# Substitutions in a minibinder against an ANR family transcriptional regulator

The target was an ANR family transcriptional regulator from Bacteroidota: MTLTEFNATLKNDKPAAGLHPVAEALWYDAKGNWEQAHNIAQSREGTRDYDRLHAYLHRREGDEWNAGYWYRRAGAAVFAGSLEEEWSELIRTFLAK

The starting minibinder was: QTLEELIAAYRRVQARIRELRRKLHAAGGQASPEDLQEFAALKEEREALYQEMYAVGGYGFLDIVPT

Folding the sequences together gives this model.
Amino acid sequence: MTLTEFNATLKNDKPAAGLHPVAEALWYDAKGNWEQAHNIAQSREGTRDYDRLHAYLHRREGDEWNAGYWYRRAGAAVFAGSLEEEWSELIRTFLAK
Amino acid sequence: QTLEELIAAYRRVQARIRELRRKLHAAGGQASPEDLQEFAALKEEREALYQEMYAVGGYGFLDIVPT
């Protein structure tokens, strides 16, 4: 699915079927359901992609200690751009999977 | 305050933030001004605790699991 198609699903009550779990979590985050997005991130701690999502979610909610911890676990530097830029980069990555 | 005391305070504040986040999400657009104000204040307190933990412990706390 394209990013344009994904963004169109944000008006719906459920995410599209067949999304990568990280893309599904980013859908929940964009809908304002941070807790569900965070539950997905926690489901596979120690997996690079899920730890990267976990870092973003804590950065988004302002938890610097948690965000830094999960960036390091994911092997990533703290993202230098805006929260919107980070979300967009992540969703492009996981829609291409 | 010791690093251990700061970590405990941080975890307690974070737990309250998560509880309030669930309450605010359940309320939708009907969240009380008092809850919104408490949520913002707790986030400021968490930030202050983070800065104090860094000032007291340097990089030593970064390897401790935050959750």

All structures and outcomes here were predicted computationally, and none has been tested by experiment.

## Glutamate in place of Phe61, glutamine in place of Thr67

With glutamate at 61 and glutamine at 67, the binder was predicted to fall far short of the running best, the starting design. Phe61, in helix 3, had rested on the target's Trp65 and hydrogen-bonded to it through the backbone, whereas glutamate made no lasting contact. Gln67, in the tail, only grazed the target. Trading an aromatic ring for a charge beside tryptophan was the likelier cause, though the substitutions were not separated. Neither was kept.

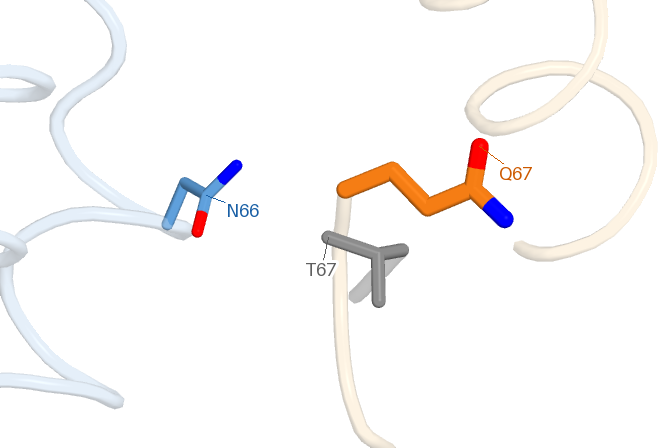
Glutamine (orange) in place of Thr67 (gray), with the target's Asn66 in blue. In every panel, a dashed line is a polar contact in that particular model; the discussion ignores those that don't recur across predictions.

## Arginine in place of His25

Compared with the running best, the Arg25 mutant showed a loss of predicted affinity and was set aside. His25, in helix 1, had lain against the target's Asn33, and arginine kept that contact and added a hydrogen bond. In helix 2, however, Lys43 lost its hydrogen bond to the target's Glu61 backbone and Arg46 its salt bridge to Asp63, which may have outweighed the gain.

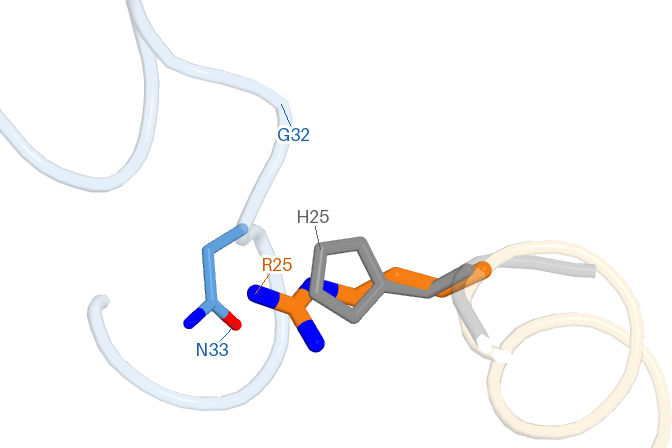
Arginine in place of His25, beside the target's Gly32 and Asn33.

## Tyrosines in place of Val65 and Pro66

Given tyrosines at 65 and 66, modelled binding dropped sharply, and both were discarded. Val65, ending helix 3, had brushed the target's Trp65 and Tyr69, while Pro66 had fitted against those rings and Asn66. The mutant could not be placed reliably on the target, so crowding by the larger side chains was only a guess.

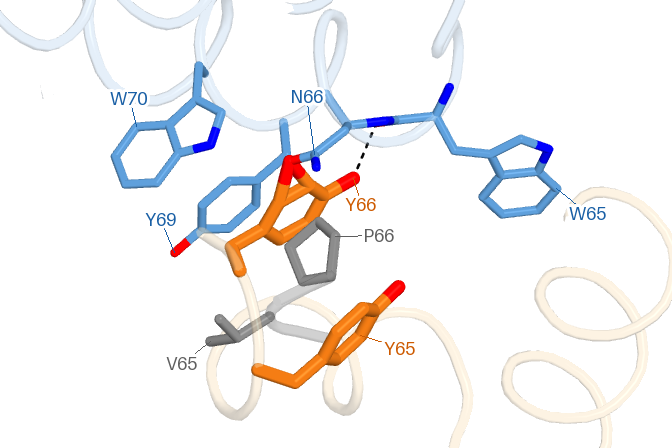
Tyrosines in place of Val65 and Pro66, with the target's Trp65, Asn66, Tyr69 and Trp70.

## Glycine in place of Tyr50, arginine in place of Met53

Glycine at 50 with arginine at 53 was computed to be unfavorable and was not retained. Tyr50, in helix 2, had leaned on the target's Glu64 and Trp65, and glycine left only a glancing contact with the tryptophan. Arg53 still met that ring, as methionine had. The lost aromatic surface, along with glycine's tendency to loosen helices, offered a plausible explanation.

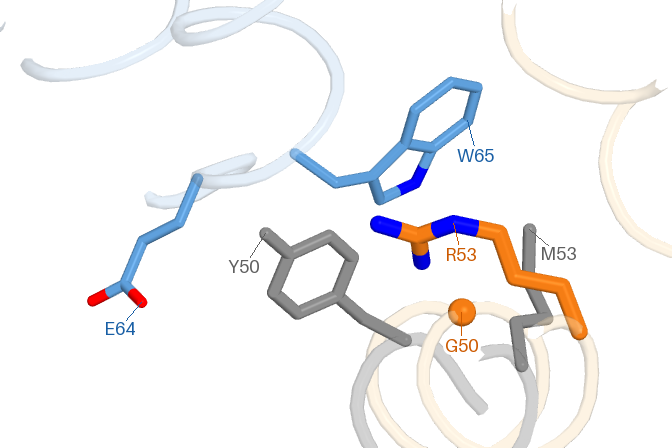
Glycine in place of Tyr50 and arginine in place of Met53, near the target's Glu64 and Trp65.

## Phenylalanine in place of Val65

The Phe65 mutant underperformed the running best in the prediction and was dropped. Valine's light contact with the target's Trp65 and Tyr69 gave way to a ring with no steady partner. The binder shifted, and its Ile7 left the target's Trp65 while its Tyr10 left Asp63. Extra bulk here apparently disturbed the fit without adding packing of its own.

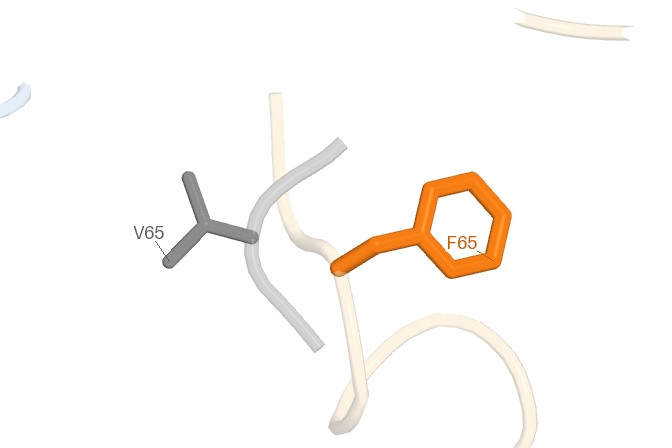
Phenylalanine in place of Val65, with the old binder overlaid on the new pose and no target residue near enough to draw.

## Serine in place of Arg46

Relative to the running best, serine at 46 brought a large loss of predicted affinity, so arginine stayed. From helix 2, Arg46 had formed salt bridges with the target's Glu61 and Asp63, hydrogen-bonded to the Glu61 backbone and lain along Asp63. The mutant gave no trustworthy complex, but serine was presumably too short to engage this acidic patch.

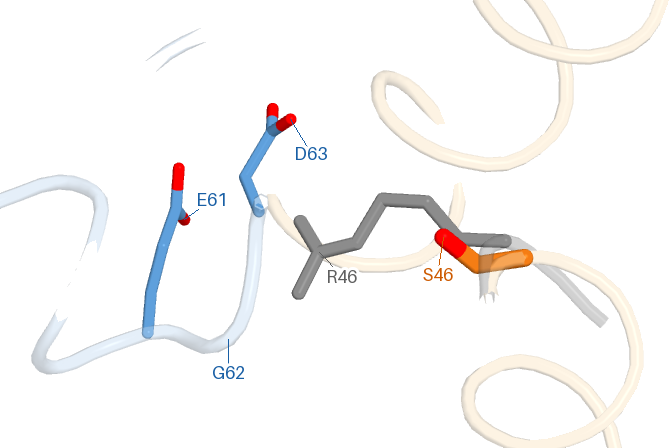
Serine in place of Arg46, with the target's Glu61, Gly62 and Asp63.

## Methionine in place of Arg11, glutamate in place of Arg21

Predicted binding fell with methionine at 11 and glutamate at 21, and neither helix 1 substitution went forward. Met11 settled against the target's Trp65, which arginine had hardly reached. Arg21, though, had rested on the target's Trp34 and paired with Glu35 and Glu61. Glutamate gave up those contacts and put a negative charge near Glu61, probably costing more than methionine could return.

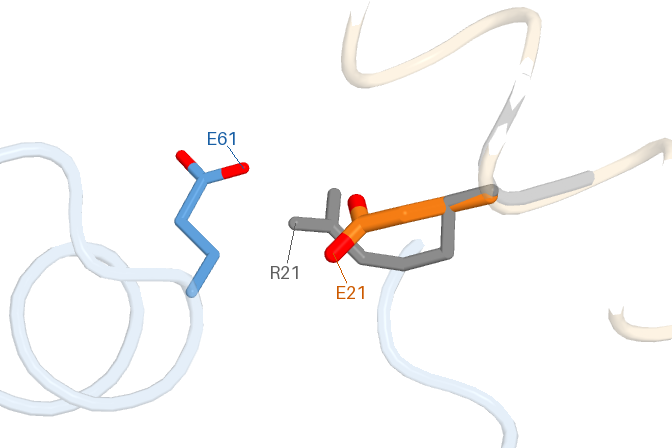
Glutamate in place of Arg21 near the target's Glu61, with the old binder overlaid on the new pose.

## Lysine in place of Arg46

Lysine at 46 was strongly unfavorable in the model and was rejected. Where arginine had held the target's Glu61 and Asp63, the mutant found no dependable binding arrangement. Positive charge alone was evidently insufficient, perhaps because arginine's broad guanidinium group can span acceptors that lysine's single amine cannot.

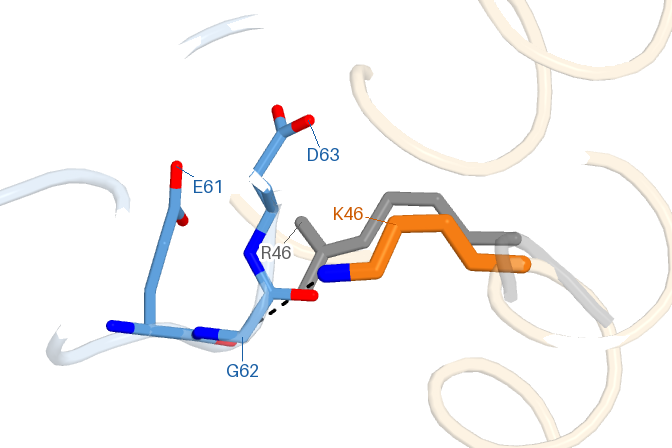
Lysine in place of Arg46, with the target's Glu61, Gly62 and Asp63.

## Isoleucine in place of Tyr10, leucine in place of Arg21

The mutant with isoleucine at 10 and leucine at 21 was predicted to trail the running best and was not pursued. Tyr10 had hydrogen-bonded to the target's Asp63 and touched Trp65, but isoleucine held neither. Leu21 preserved packing against the target's Trp34 and Glu61 without arginine's salt bridges, and the binder moved. Either loss could have contributed.

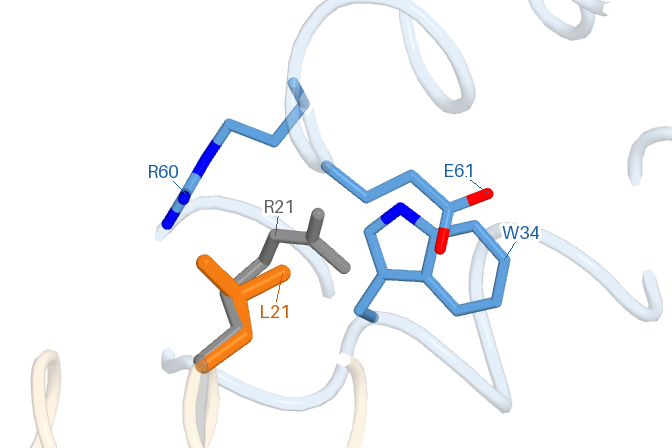
Leucine in place of Arg21 beside the target's Trp34, Arg60 and Glu61, with the old binder overlaid on the new pose.

## Lysines in place of Gln14 and Arg21

Against the running best, lysines at 14 and 21 lowered the computed affinity, and both were discarded. Gln14 had hydrogen-bonded to the target's Glu61 and Asp63, whereas Lys14 merely skimmed the surface. Lys21 kept the contact with the target's Trp34 and the bridge to Glu61 but lost Glu35. This acidic surface seemed to need well-placed donors more than added charge.

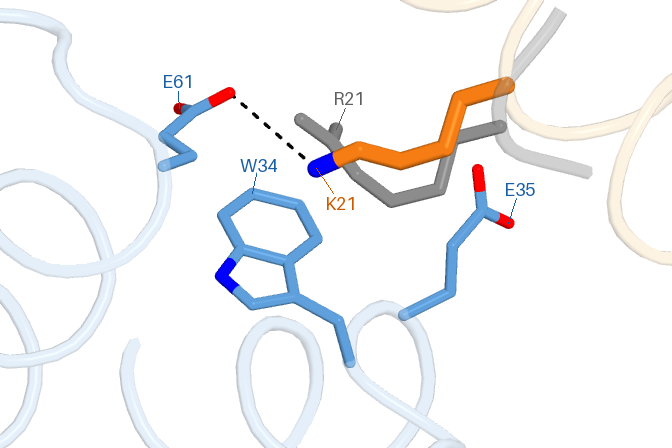
Lysine in place of Arg21, with the target's Trp34, Glu35 and Glu61.

## Alanine in place of Val65, glutamate in place of Pro66

Modelled binding weakened with alanine at 65 and glutamate at 66, leaving the running best unchanged. Both positions lost touch with the target's Trp65 and Tyr69, and the binder shifted, breaking the hydrogen bond from its Tyr10 to the target's Asp63. Glutamate apparently offered nothing to replace proline's packing, though alanine may have shared the blame.

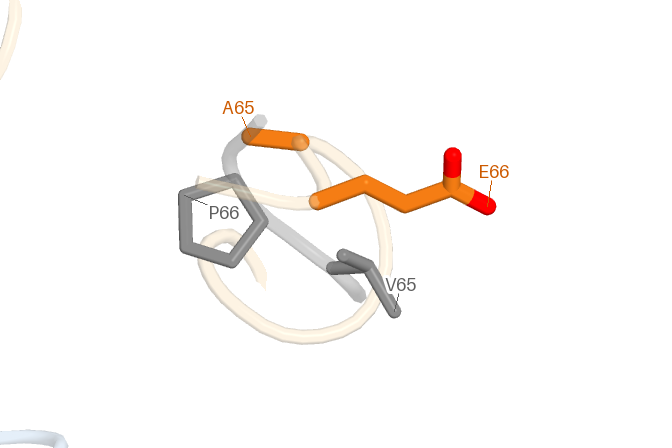
Alanine in place of Val65 and glutamate in place of Pro66, with the old binder overlaid on the new pose and no target residue within drawing range.

## Phenylalanine in place of Tyr10, glycine in place of Arg21

Phenylalanine at 10 with glycine at 21 was predicted to be highly unfavorable and was dropped. The pair removed the hydroxyl suited to bonding with the target's Asp63 and the whole side chain that had bridged Glu35 and Glu61. Glycine may also have destabilized helix 1, but there was no reliable complex to inspect.

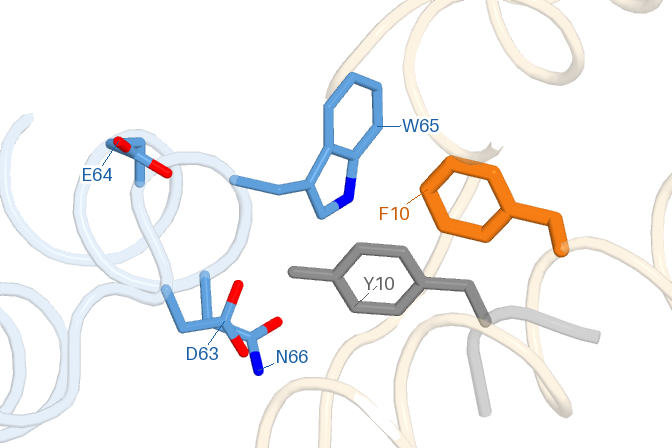
Phenylalanine in place of Tyr10, with the target's Asp63, Glu64, Trp65 and Asn66.

## Methionine in place of Arg46

The Met46 mutant was computed to underperform the running best, and arginine again stayed. Methionine still lay against the target's Asp63 but lost the salt bridges and the hydrogen bond to the Glu61 backbone. It fared less badly than serine or lysine, suggesting that packing mattered here alongside arginine's polar contacts.

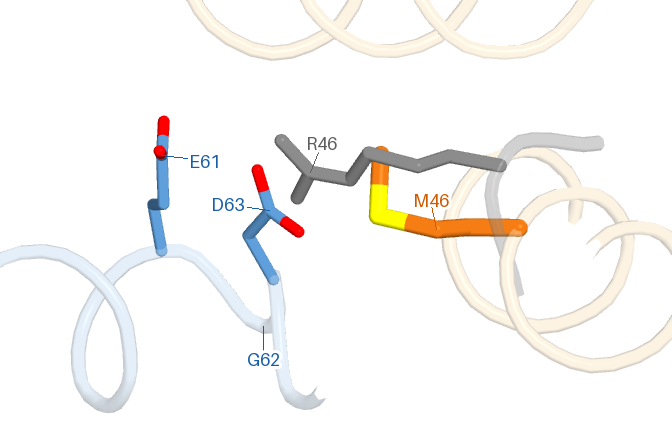
Methionine in place of Arg46, with the target's Glu61, Gly62 and Asp63.

## Histidine in place of Ile7

In comparison with the running best, the His7 mutant showed a large loss of predicted affinity and was set aside. Ile7, early in helix 1, had made a hydrophobic contact with the target's Trp65. A polar ring may have suited that environment poorly, but the mutant's placement was too uncertain to tell.

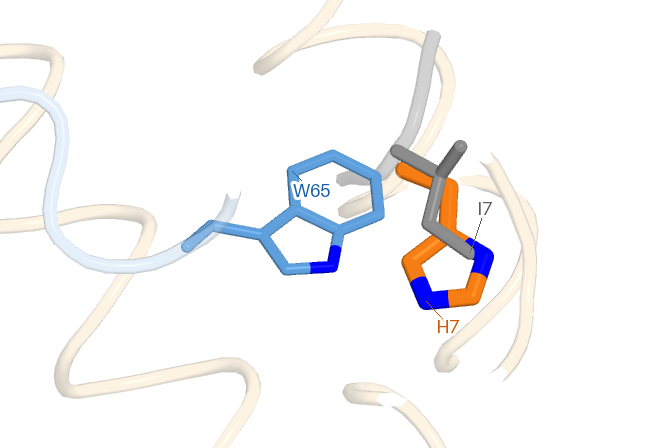
Histidine in place of Ile7, with the target's Trp65.

## Glutamate in place of Ala9, arginine in place of Pro66

Given glutamate at 9 and arginine at 66, predicted binding rose, and this mutant became the running best. Proline had sat against the target's Trp65, Asn66 and Tyr69. Arginine instead stretched along Tyr69 and Trp70, hydrogen-bonded to Tyr69 and reached Glu45 for a salt bridge, a natural fit for a long cation. Glu9 made no steady contact, so arginine was the likelier contributor, although it was not tested alone.

The binder also resettled. Its Ile7 left the target's Trp65, its Glu47 gained a hydrogen bond to that tryptophan, and its Tyr10 switched from the target's Asp63 to Asn66.

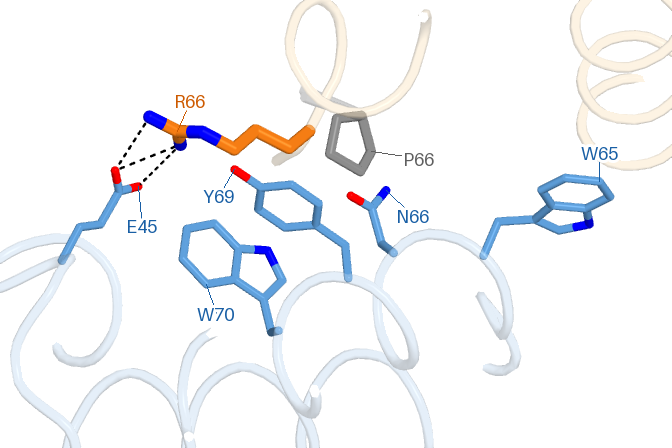
Arginine in place of Pro66, with the target's Glu45, Trp65, Asn66, Tyr69 and Trp70.

## Methionine in place of Leu62

Methionine at 62 was favorable in the model and joined Glu9 and Arg66 in the running best. Leucine, in helix 3, had contacted only the target's Trp65, while methionine also reached Asn66 and Tyr69, probably because its unbranched chain followed the surface better. The backbone of the binder's Thr67 exchanged hydrogen bonds to the target's His38 and Gln42 for bonding to Trp70.

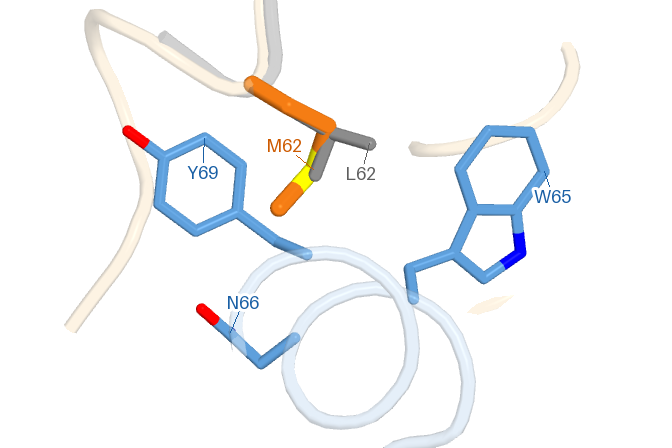
Methionine in place of Leu62, with the target's Trp65, Asn66 and Tyr69.

## Histidine in place of Tyr10, valine in place of Gln51

With histidine at 10 and valine at 51, the binder was predicted to outperform the running best, and both were kept. His10 lost tyrosine's hydrogen bond to the target's Asn66 and found no lasting replacement. Val51, like glutamine before it, only brushed the target's Trp65. The contacts did not explain this gain.

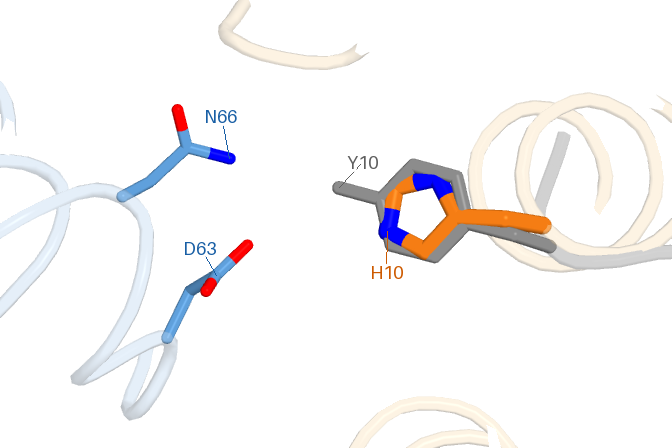
Histidine in place of Tyr10, with the target's Asp63 and Asn66.

## What the target wants from a binder

The best design overall carried Glu9, His10, Val51, Met62 and Arg66, had a confidently modelled interface, and was predicted to be far better than the start: QTLEELIAEHRRVQARIRELRRKLHAAGGQASPEDLQEFAALKEEREALYVEMYAVGGYGFMDIVRT

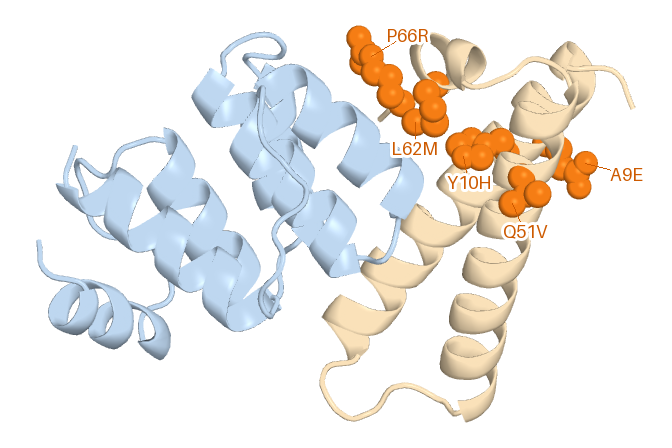
The final complex, with the target pale blue, the binder pale orange and the side chains that differ from the start as orange spheres.

The predictions favored arginine at binder positions 21 and 46, facing the target's Glu35, Glu61 and Asp63, where it could both pack and form salt bridges. Every replacement of Arg46 did worse, including lysine. So did every mutant lacking Arg21, though each carried a second substitution. The binder's Gln14, Arg22, His25 and Lys43 supplied the surrounding polar contacts.

Around the target's Trp65, the favored surface was aromatic and hydrophobic, built from the binder's Tyr50, Tyr54, Tyr59 and Phe61 with a flexible methionine at 62. In the tail, the best design had arginine at 66 lying along the target's Tyr69 and Trp70 and pairing with Glu45, while the backbone of its Thr67 added hydrogen bonds.

The predictions argued against an aromatic ring at binder position 65, arginine at 25 and histidine at 7, at least in the starting design. Less certainly, because they came in pairs, they also disfavored glutamate at 21, 61 or 66 and glycine at the helical contact positions 21 and 50.